The target is a bacterial cysteine-rich CPCC domain-containing protein.

Target sequence: MAVDASLHACPCCGKRTLPERGHYDICDNCDWEDDPSQESSPDRGGGANVVSLEEARKNYAKYGVSDPVDCTR

Starting nanobody, numbered sequentially along the chain: QVQLQESGGGLVQAGGSLRLSCAASGRTSSIYAMGWYRQAPGKEREFVATIARYGRTNYADSVKGRFTISRDNAKNTVYLQMNSLKPEDTAVYYCAAIRSKRLFRGGGGVENVAYWGQGTQVTVSS

Co-folded model of the target and the binder:
């Protein structure tokens, strides 16, 4: 994905994929849904994403996606 | 904010095949899943199939094994390959977009759909 300076960094993977922050857009790189409550409370799951932001970051480092359960066919 | 454009409908004999396409445009980062619903004359619109961004799929029981949904993320396009068509598959088929992972997890209810296409007619003759 090409870097676009008008895009915002995803809280999970850091790639500039979001047209705005905190508007529930879905990152094209790691599939994180940008729920502002989960960014504010990074240890909490059960928002727009089942996994917390903390867990999503660990998943991204390990598997390249925010939630490998969602990305398994 | 998202536009959906279907194509590929038509008339086919029972046992035949059709492939539907739906291209999404606009703010596609706002949609998590896309899919197909259908409405036969005198019936309510019903779920057919959905596919999430990374390929997880759901199918209605009536189409499992006959229909395959697929997705080309680079083109923001989903496809429905319909094989072994029956007269009871006759309906207007609507492309649908679902905004969130939560709504996708909630199943295939029409209430979970944020954007609809205009519909394409599929007619299966006996």
């Amino acid at each position: 994905m090409a870097v676009d300076a008008s895009l915002h960094a995803c809280p999970c993977c850091g790639k500039r994929t979001l047209p705005e922050r905190g508007h529930y857009d879905i990152c094209d790189n790691c599939d994180w849904e940008d729920d502002p409550s989960q960014e504010s409370s990074p240890d909490r799951g059960g928002g727009a994403n089942v996994v917390s932001l903390e867990e999503a970051r660990k998943n991204y480092a390990k598997y390249g996606v925010s939630d490998p359960v969602d990305c398994t066919r | 904010q998202v536009q959906l454009q279907e194509s590929g409908g038509g008339l086919v004999q029972a046992g035949g095949s059709l492939r539907l396409s739906c291209a999404a445009s606009g703010r596609t980062s706002s949609i998590y899943a896309m899919g197909w619903y259908r409405q036969a004359p005198g019936k309510e619109r019903e779920f057919v199939a959905t596919i999430a961004r990374y390929g997880r799929t759901n199918y209605a029981d009536s189409v499992k094994g006959r229909f395959t949904i697929s997705r080309d993320n680079a083109k923001n396009t989903v496809y429905l390959q319909m094989n072994s068509l029956k007269p009871e598959d006759t309906a207007v088929y609507y492309c649908a977009a679902i905004r969130s992972k939560r709504l996708f997890r909630g199943g295939g209810g029409v209430e979970n759909v944020a954007y609809w296409g205009q519909g394409t007619q599929v007619t299966v003759s006996s």

All structures and changes in binding here come from prediction, not measurement.

## Design 1: Y54R+F104Y

The starting nanobody is the first template. Its Tyr54, in CDR2, rests against target Asp31, Val65 and Cys71 and hydrogen-bonds to the Asn29 backbone and Arg73, while Phe104 in CDR3 makes no lasting contact. Y54R+F104Y scores below the template and is dropped.

Arg54 forms a salt bridge with target Asp31 but gives up Val65 and Arg73, and binder Lys101 loses its own salt bridge and packing with Asp31. Tyr104 finds no partner. The losses may outweigh the new charge pair.

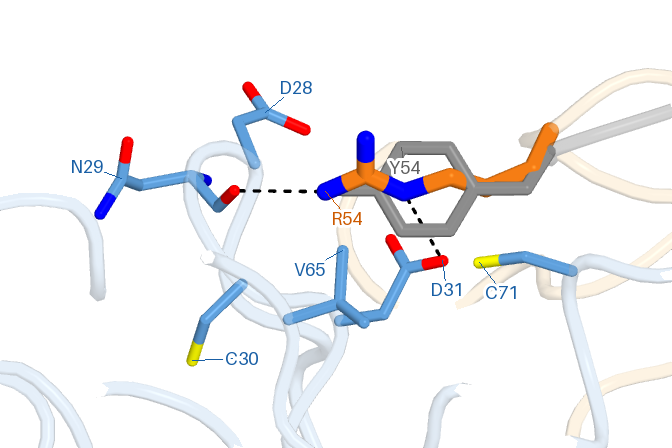
Y54R, with the old side chain in gray, the new one in orange and target residues, including Asn29, Asp31, Val65 and Cys71, in blue. In every panel, a dashed line is a polar contact in that particular model; a bond that most other predictions lack is treated as absent in the text.

## Design 2: I31L+R53Y

Binder Ile31 grazes target Ile26, while Arg53 packs against that same residue and forms a salt bridge with Asp28. With both replaced, the nanobody is predicted to bind far worse, and the template stays. No reliable bound structure emerges, so neither replacement can be singled out.

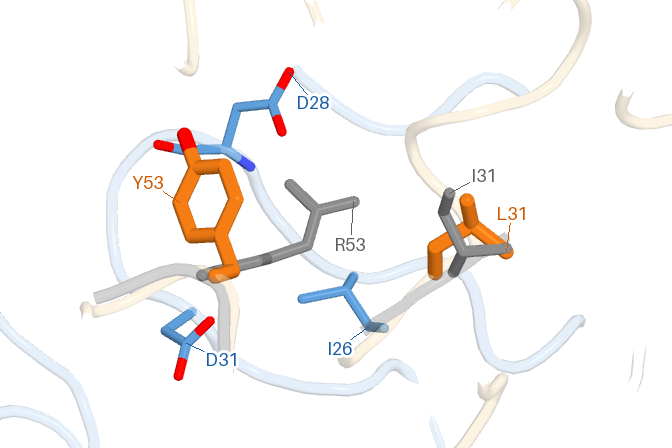
I31L+R53Y overlaid on the template's pose, near target Ile26, Asp28 and Asp31.

## Design 3: S100E+R105Y

In CDR3, Ser100 brushes target Glu33, and Arg105 brushes Ala48 and Val50. The predicted effect of replacing them is strongly negative, and the binding position becomes uncertain. A glutamate beside target Glu33 could be repelled, and removing arginine may further weaken attraction to this acidic protein.

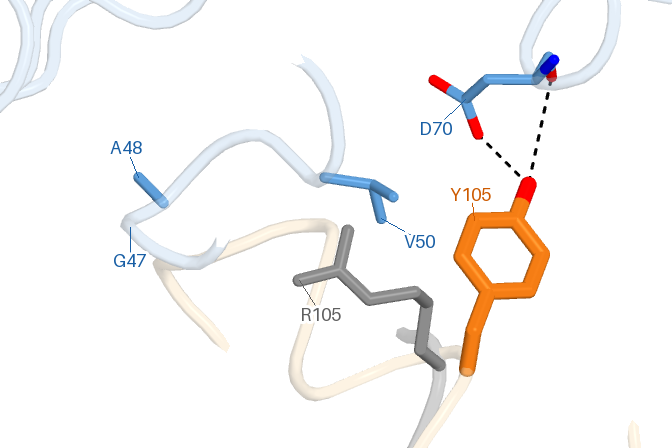
R105Y near target Gly47, Ala48, Val50 and Asp70.

## Design 4: R27I+S30T

In CDR1, Arg27 lies against target Pro19 and forms salt bridges with Glu20 and Asp25, while Ser30 only just reaches Asp25. The design scores far below the template and has no dependable pose. Isoleucine cannot pair with acidic side chains, which is a plausible cause, though S30T may contribute.

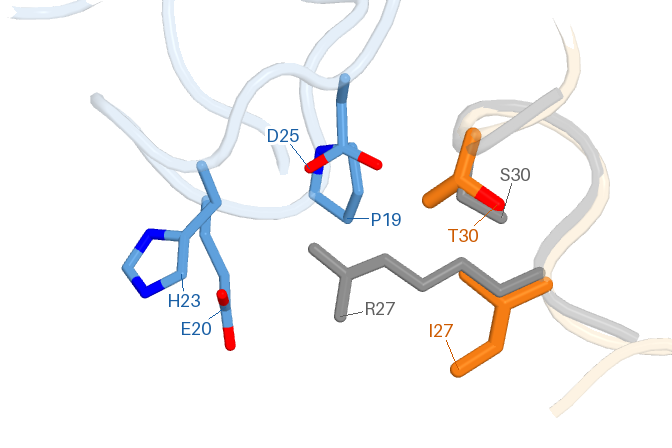
R27I+S30T overlaid on the template's pose, near target Pro19, Glu20 and Asp25.

## Design 5: S29A+R53K

Binder Ser29 packs against and hydrogen-bonds to target Asp25, and its backbone pairs with that of Ile26. Binder Arg53 contacts Ile26 and Asp28. After these conservative replacements, the nanobody is predicted to bind much more weakly and cannot be placed reliably. Alanine lacks serine's hydroxyl, which may matter at Asp25, but its effect cannot be separated from the lysine's.

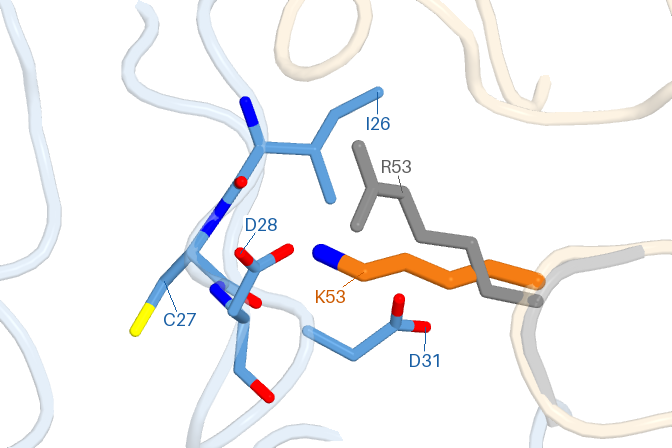
R53K overlaid on the template's pose, near target Ile26, Asp28 and Asp31.

## Design 6: R27S+S29G+S30D+Y54D

This design changes the CDR1 residues around target Asp25, along with Tyr54, which sits against target Asp31, Val65 and Cys71. It scores far below the template, with no trustworthy complex to inspect. Removing an arginine and adding aspartates beside acidic target residues probably turns attraction into repulsion.

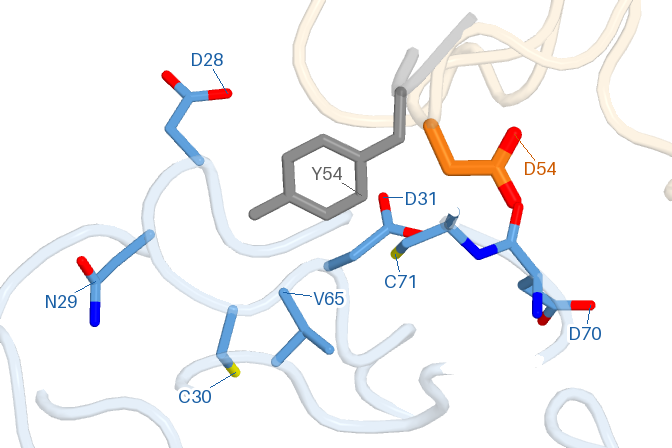
Y54D overlaid on the template's pose, near target Asp28, Asp31, Val65 and Cys71.

## Design 7: R53P+Y54R

Binder Arg53 holds target Ile26 and Asp28, and its neighbor Tyr54 covers Asp31, Val65 and Cys71. With both replaced, the nanobody is predicted to bind more tightly, and this design becomes the template.

Pro53 merely grazes target Asp31. Arg54 keeps the tyrosine's packing partners and its bond to the Asn29 backbone, and takes over the Asp31 salt bridge from binder Lys101. Y54R was also in design 1, where it missed Val65, so context seems to matter. Proline may shape the loop to seat the arginine better.

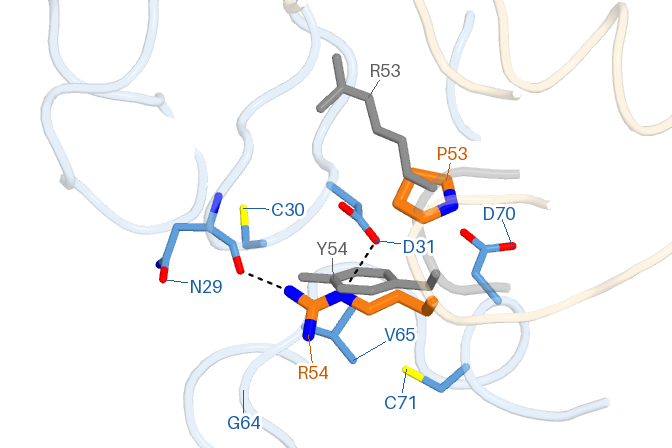
R53P+Y54R near target Asn29, Asp31, Val65 and Cys71.

## Design 8: P53R+R54Y+K101R+G108P

Here the original CDR2 returns alongside two CDR3 replacements. Binder Lys101 hydrogen-bonds to target Asp31, Glu33 and Asn49 and pairs with Asp70, while Gly108 has no regular partner. The predicted effect is strongly negative, leaving no clear binding position.

Because Arg53 and Tyr54 support a defined interface in the starting nanobody, suspicion falls on CDR3. Arginine may fit poorly in the lysine's site, or proline may distort the loop.

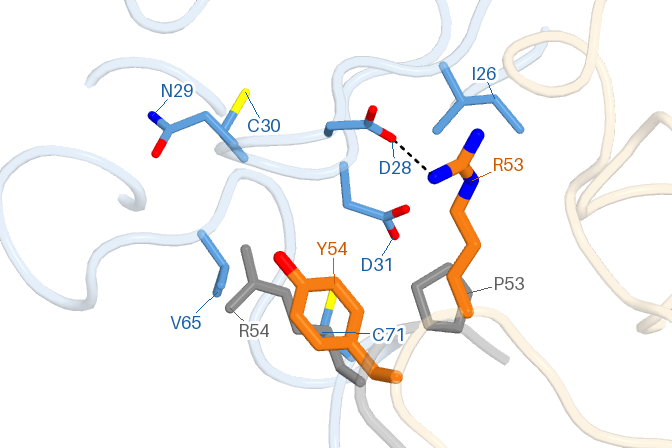
P53R+R54Y near target Ile26, Asp28, Asp31 and Cys71.

## Design 9: R27N+S29D

The template's Arg27 pairs with target Glu20 and Asp25, and its Ser29 hydrogen-bonds to Asp25. This design is predicted to bind far worse, and its contacts cannot be assigned. The likely problem is charge: asparagine removes a positive group while aspartate adds a negative one beside an acidic patch.

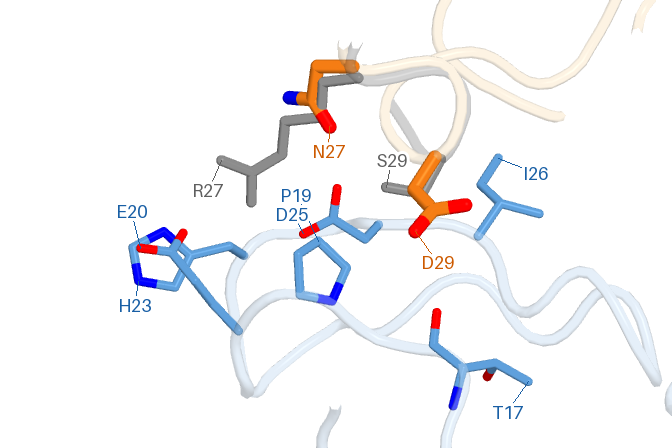
R27N+S29D overlaid on the template's pose, near target Pro19, Glu20, Asp25 and Ile26.

## Design 10: S29F+R54L

Hydrophobic residues replace binder Ser29, which bonds to target Asp25, and Arg54, which bonds to Asn29 and Asp31. The result scores far below the template and lacks a credible pose. Phenylalanine may be too bulky for the serine's place, and leucine's side chain cannot make the arginine's polar bonds.

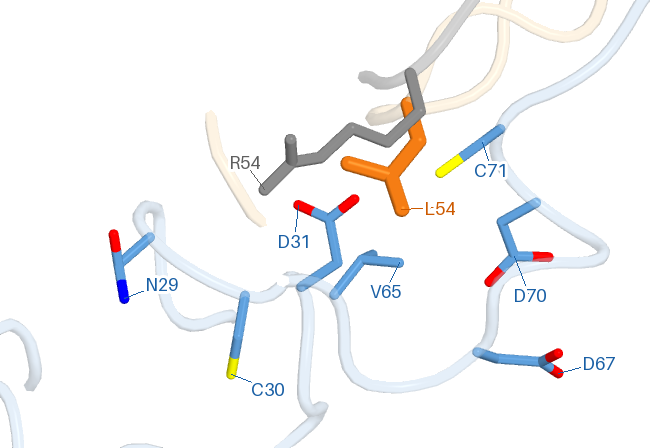
R54L overlaid on the template's pose, near target Asn29, Asp31, Val65 and Cys71.

## Design 11: R27L+R56Y

Binder Arg27 contacts target Pro19, Glu20 and Asp25, whereas Arg56 now only skims Val69, Asp70 and Thr72. The design is predicted to bind much more weakly, and its placement is unresolved. Leucine could in principle pack against proline, so the missing charge at position 27 is a reasonable suspect, although R56Y is not cleared.

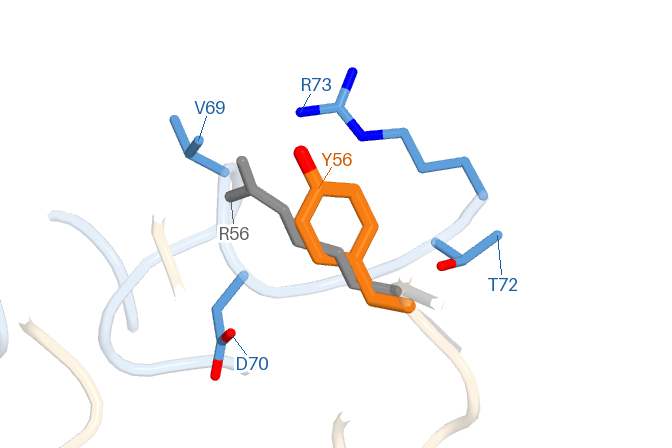
R56Y near target Val69, Asp70, Thr72 and Arg73.

## Design 12: R56G+R102K+F104Y+G106L

Binder Arg56 lightly touches target Val69, Asp70 and Thr72, while Arg102, Phe104 and Gly106 have no stable contacts in the template. The combination scores above the template, and all four replacements are carried forward.

Tyr104 now packs against target Arg73 and hydrogen-bonds to its backbone, and binder Arg105 settles against Val50. Gly56 and Lys102 make only glancing contacts, and Leu106 makes no lasting one. The tyrosine may explain the gain, but it found no partner in design 1, so it probably depends on other changes, perhaps the space left by R56G.

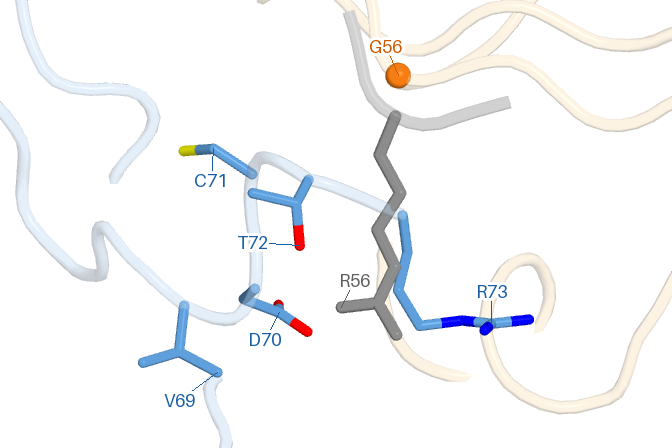
R56G near target Val69, Cys71, Thr72 and Arg73.

## Design 13: S29M+R99L

Binder Ser29 nestles against target Pro19 and Asp25, hydrogen-bonding to Asp25 and the Ile26 backbone. Binder Arg99 just reaches Ile26. Replacing both has a large negative predicted effect, with no reliable structure. Methionine is longer than serine and lacks its hydroxyl, which may unseat CDR1, and losing the charge of Arg99 could add to the cost.

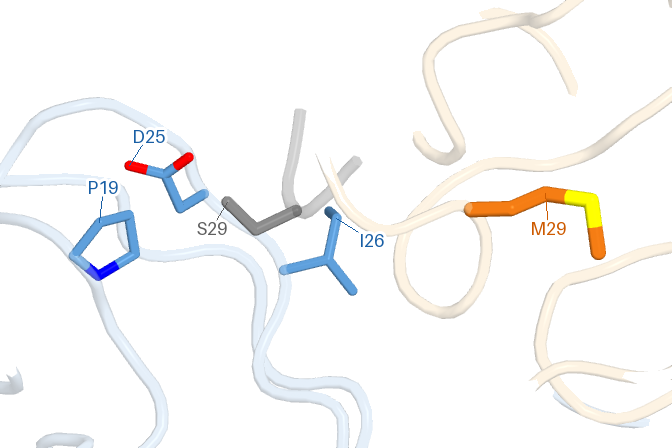
S29M overlaid on the template's pose, near target Pro19, Asp25 and Ile26.

## Design 14: R54Y+K101Q

Binder Arg54 and Lys101 meet at target Asp31, the first through a salt bridge and the second through a hydrogen bond to its backbone. Lys101 also bonds to Glu33 and Asn49. The design scores far below the template, and how it would dock is unclear. Both replacements remove positive charge, probably leaving this acidic region poorly matched.

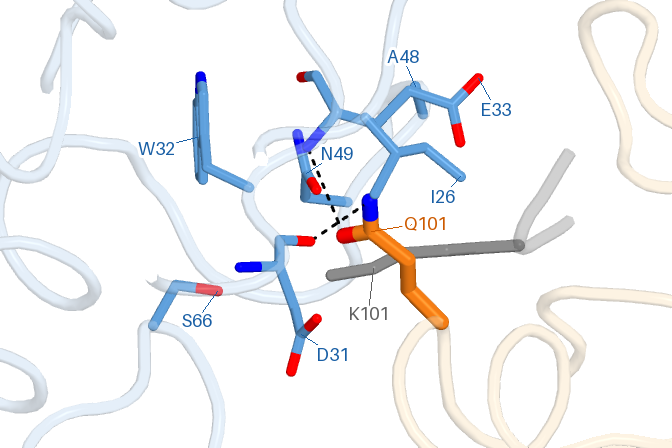
K101Q near target Asp31, Trp32, Glu33 and Asn49.

## Design 15: A52R+R54K

Binder Ala52 grazes target Arg73, while Arg54 pairs with Asp31 and leans on Val65 and Cys71. This design is predicted to bind far worse than the template.

Arg52 hydrogen-bonds to the backbone of target Asp70 and Cys71, and CDR3 gains contacts with Glu33 and Ala48. However, Lys54 lacks the salt bridge and the packing against Val65 and Cys71, and binder Tyr104 lets go of Arg73. Positive charge alone seems insufficient: lysine may not reproduce arginine's fit, and Arg52 may displace the target's tail.

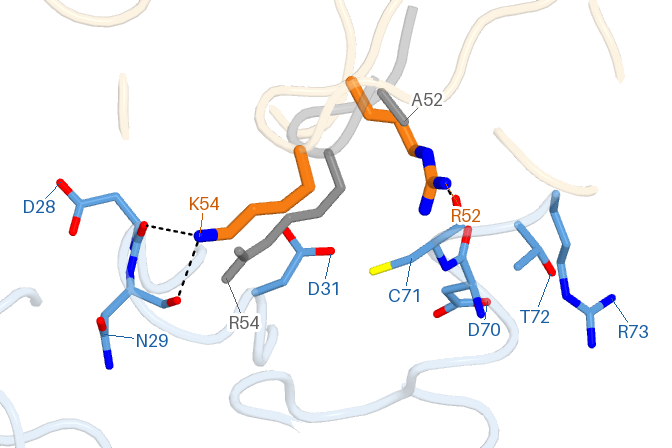
A52R+R54K near target Asn29, Asp31, Asp70, Cys71 and Arg73.

## Design 16: S100G+L103D

In CDR3, Ser100 lightly touches target Glu33, and Leu103 has no consistent partner. The predicted effect is positive, and both replacements are kept.

Gly100 still only brushes Glu33, and Asp103 makes no lasting contact, but binder Arg105 gains a hydrogen bond to the backbone of target Ala48. The replaced residues' own contacts do not explain the gain, which may come from a change in loop shape.

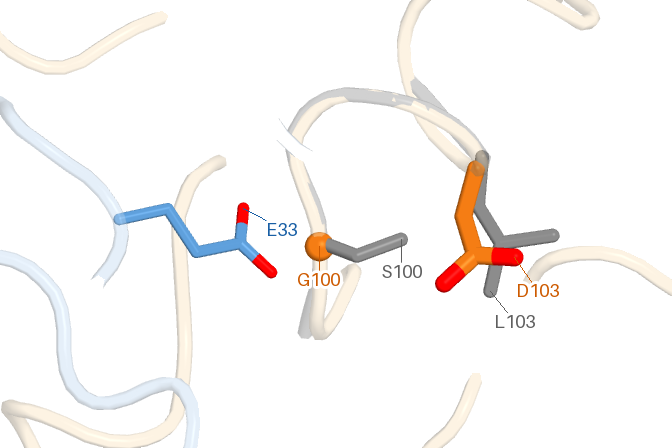
S100G+L103D with target Glu33.

## The resulting nanobody

Design 16 is the best overall and is predicted to bind far better than the starting nanobody. It carries R53P+Y54R+R56G+S100G+R102K+L103D+F104Y+G106L.

Final sequence: QVQLQESGGGLVQAGGSLRLSCAASGRTSSIYAMGWYRQAPGKEREFVATIAPRGGTNYADSVKGRFTISRDNAKNTVYLQMNSLKPEDTAVYYCAAIRGKKDYRLGGGVENVAYWGQGTQVTVSS

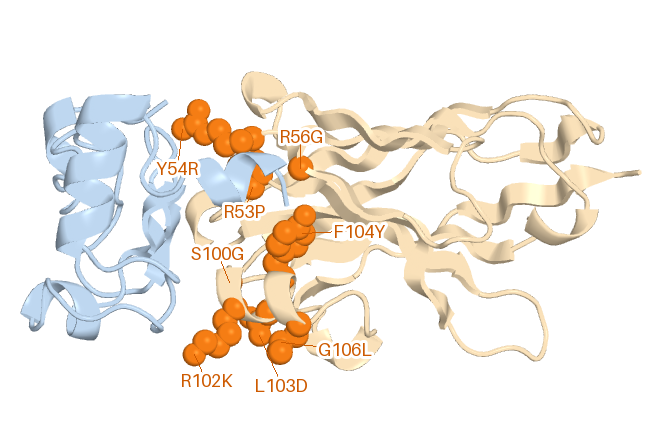
The final complex, with the target in pale blue, the binder in pale orange and side chains that differ from the start as orange spheres.

## What this target wants

The predictions favor well-placed positive side chains facing the target's acidic patches. In CDR1, that means Arg27 against target Glu20 and Asp25, with a small, polar Ser29 bonded to Asp25 and an aromatic Tyr32 on Ile26. In CDR2, they favor Arg54, when preceded by proline, to pair with target Asp31 and cover Val65 and Cys71. In CDR3, Lys101 links target Asp31, Glu33, Asn49 and Asp70, Tyr104 holds Arg73, and Arg105 reaches Ala48 and Val50.

They disfavor designs that replace binder Arg27, Ser29 or Lys101, put acidic residues directly beside the target's own, or add a bulky side chain at position 52. Removing an arginine or adding an aspartate can be tolerated at the margins, as at positions 56 and 103. Since every design changes several residues, these preferences are inferred from combinations.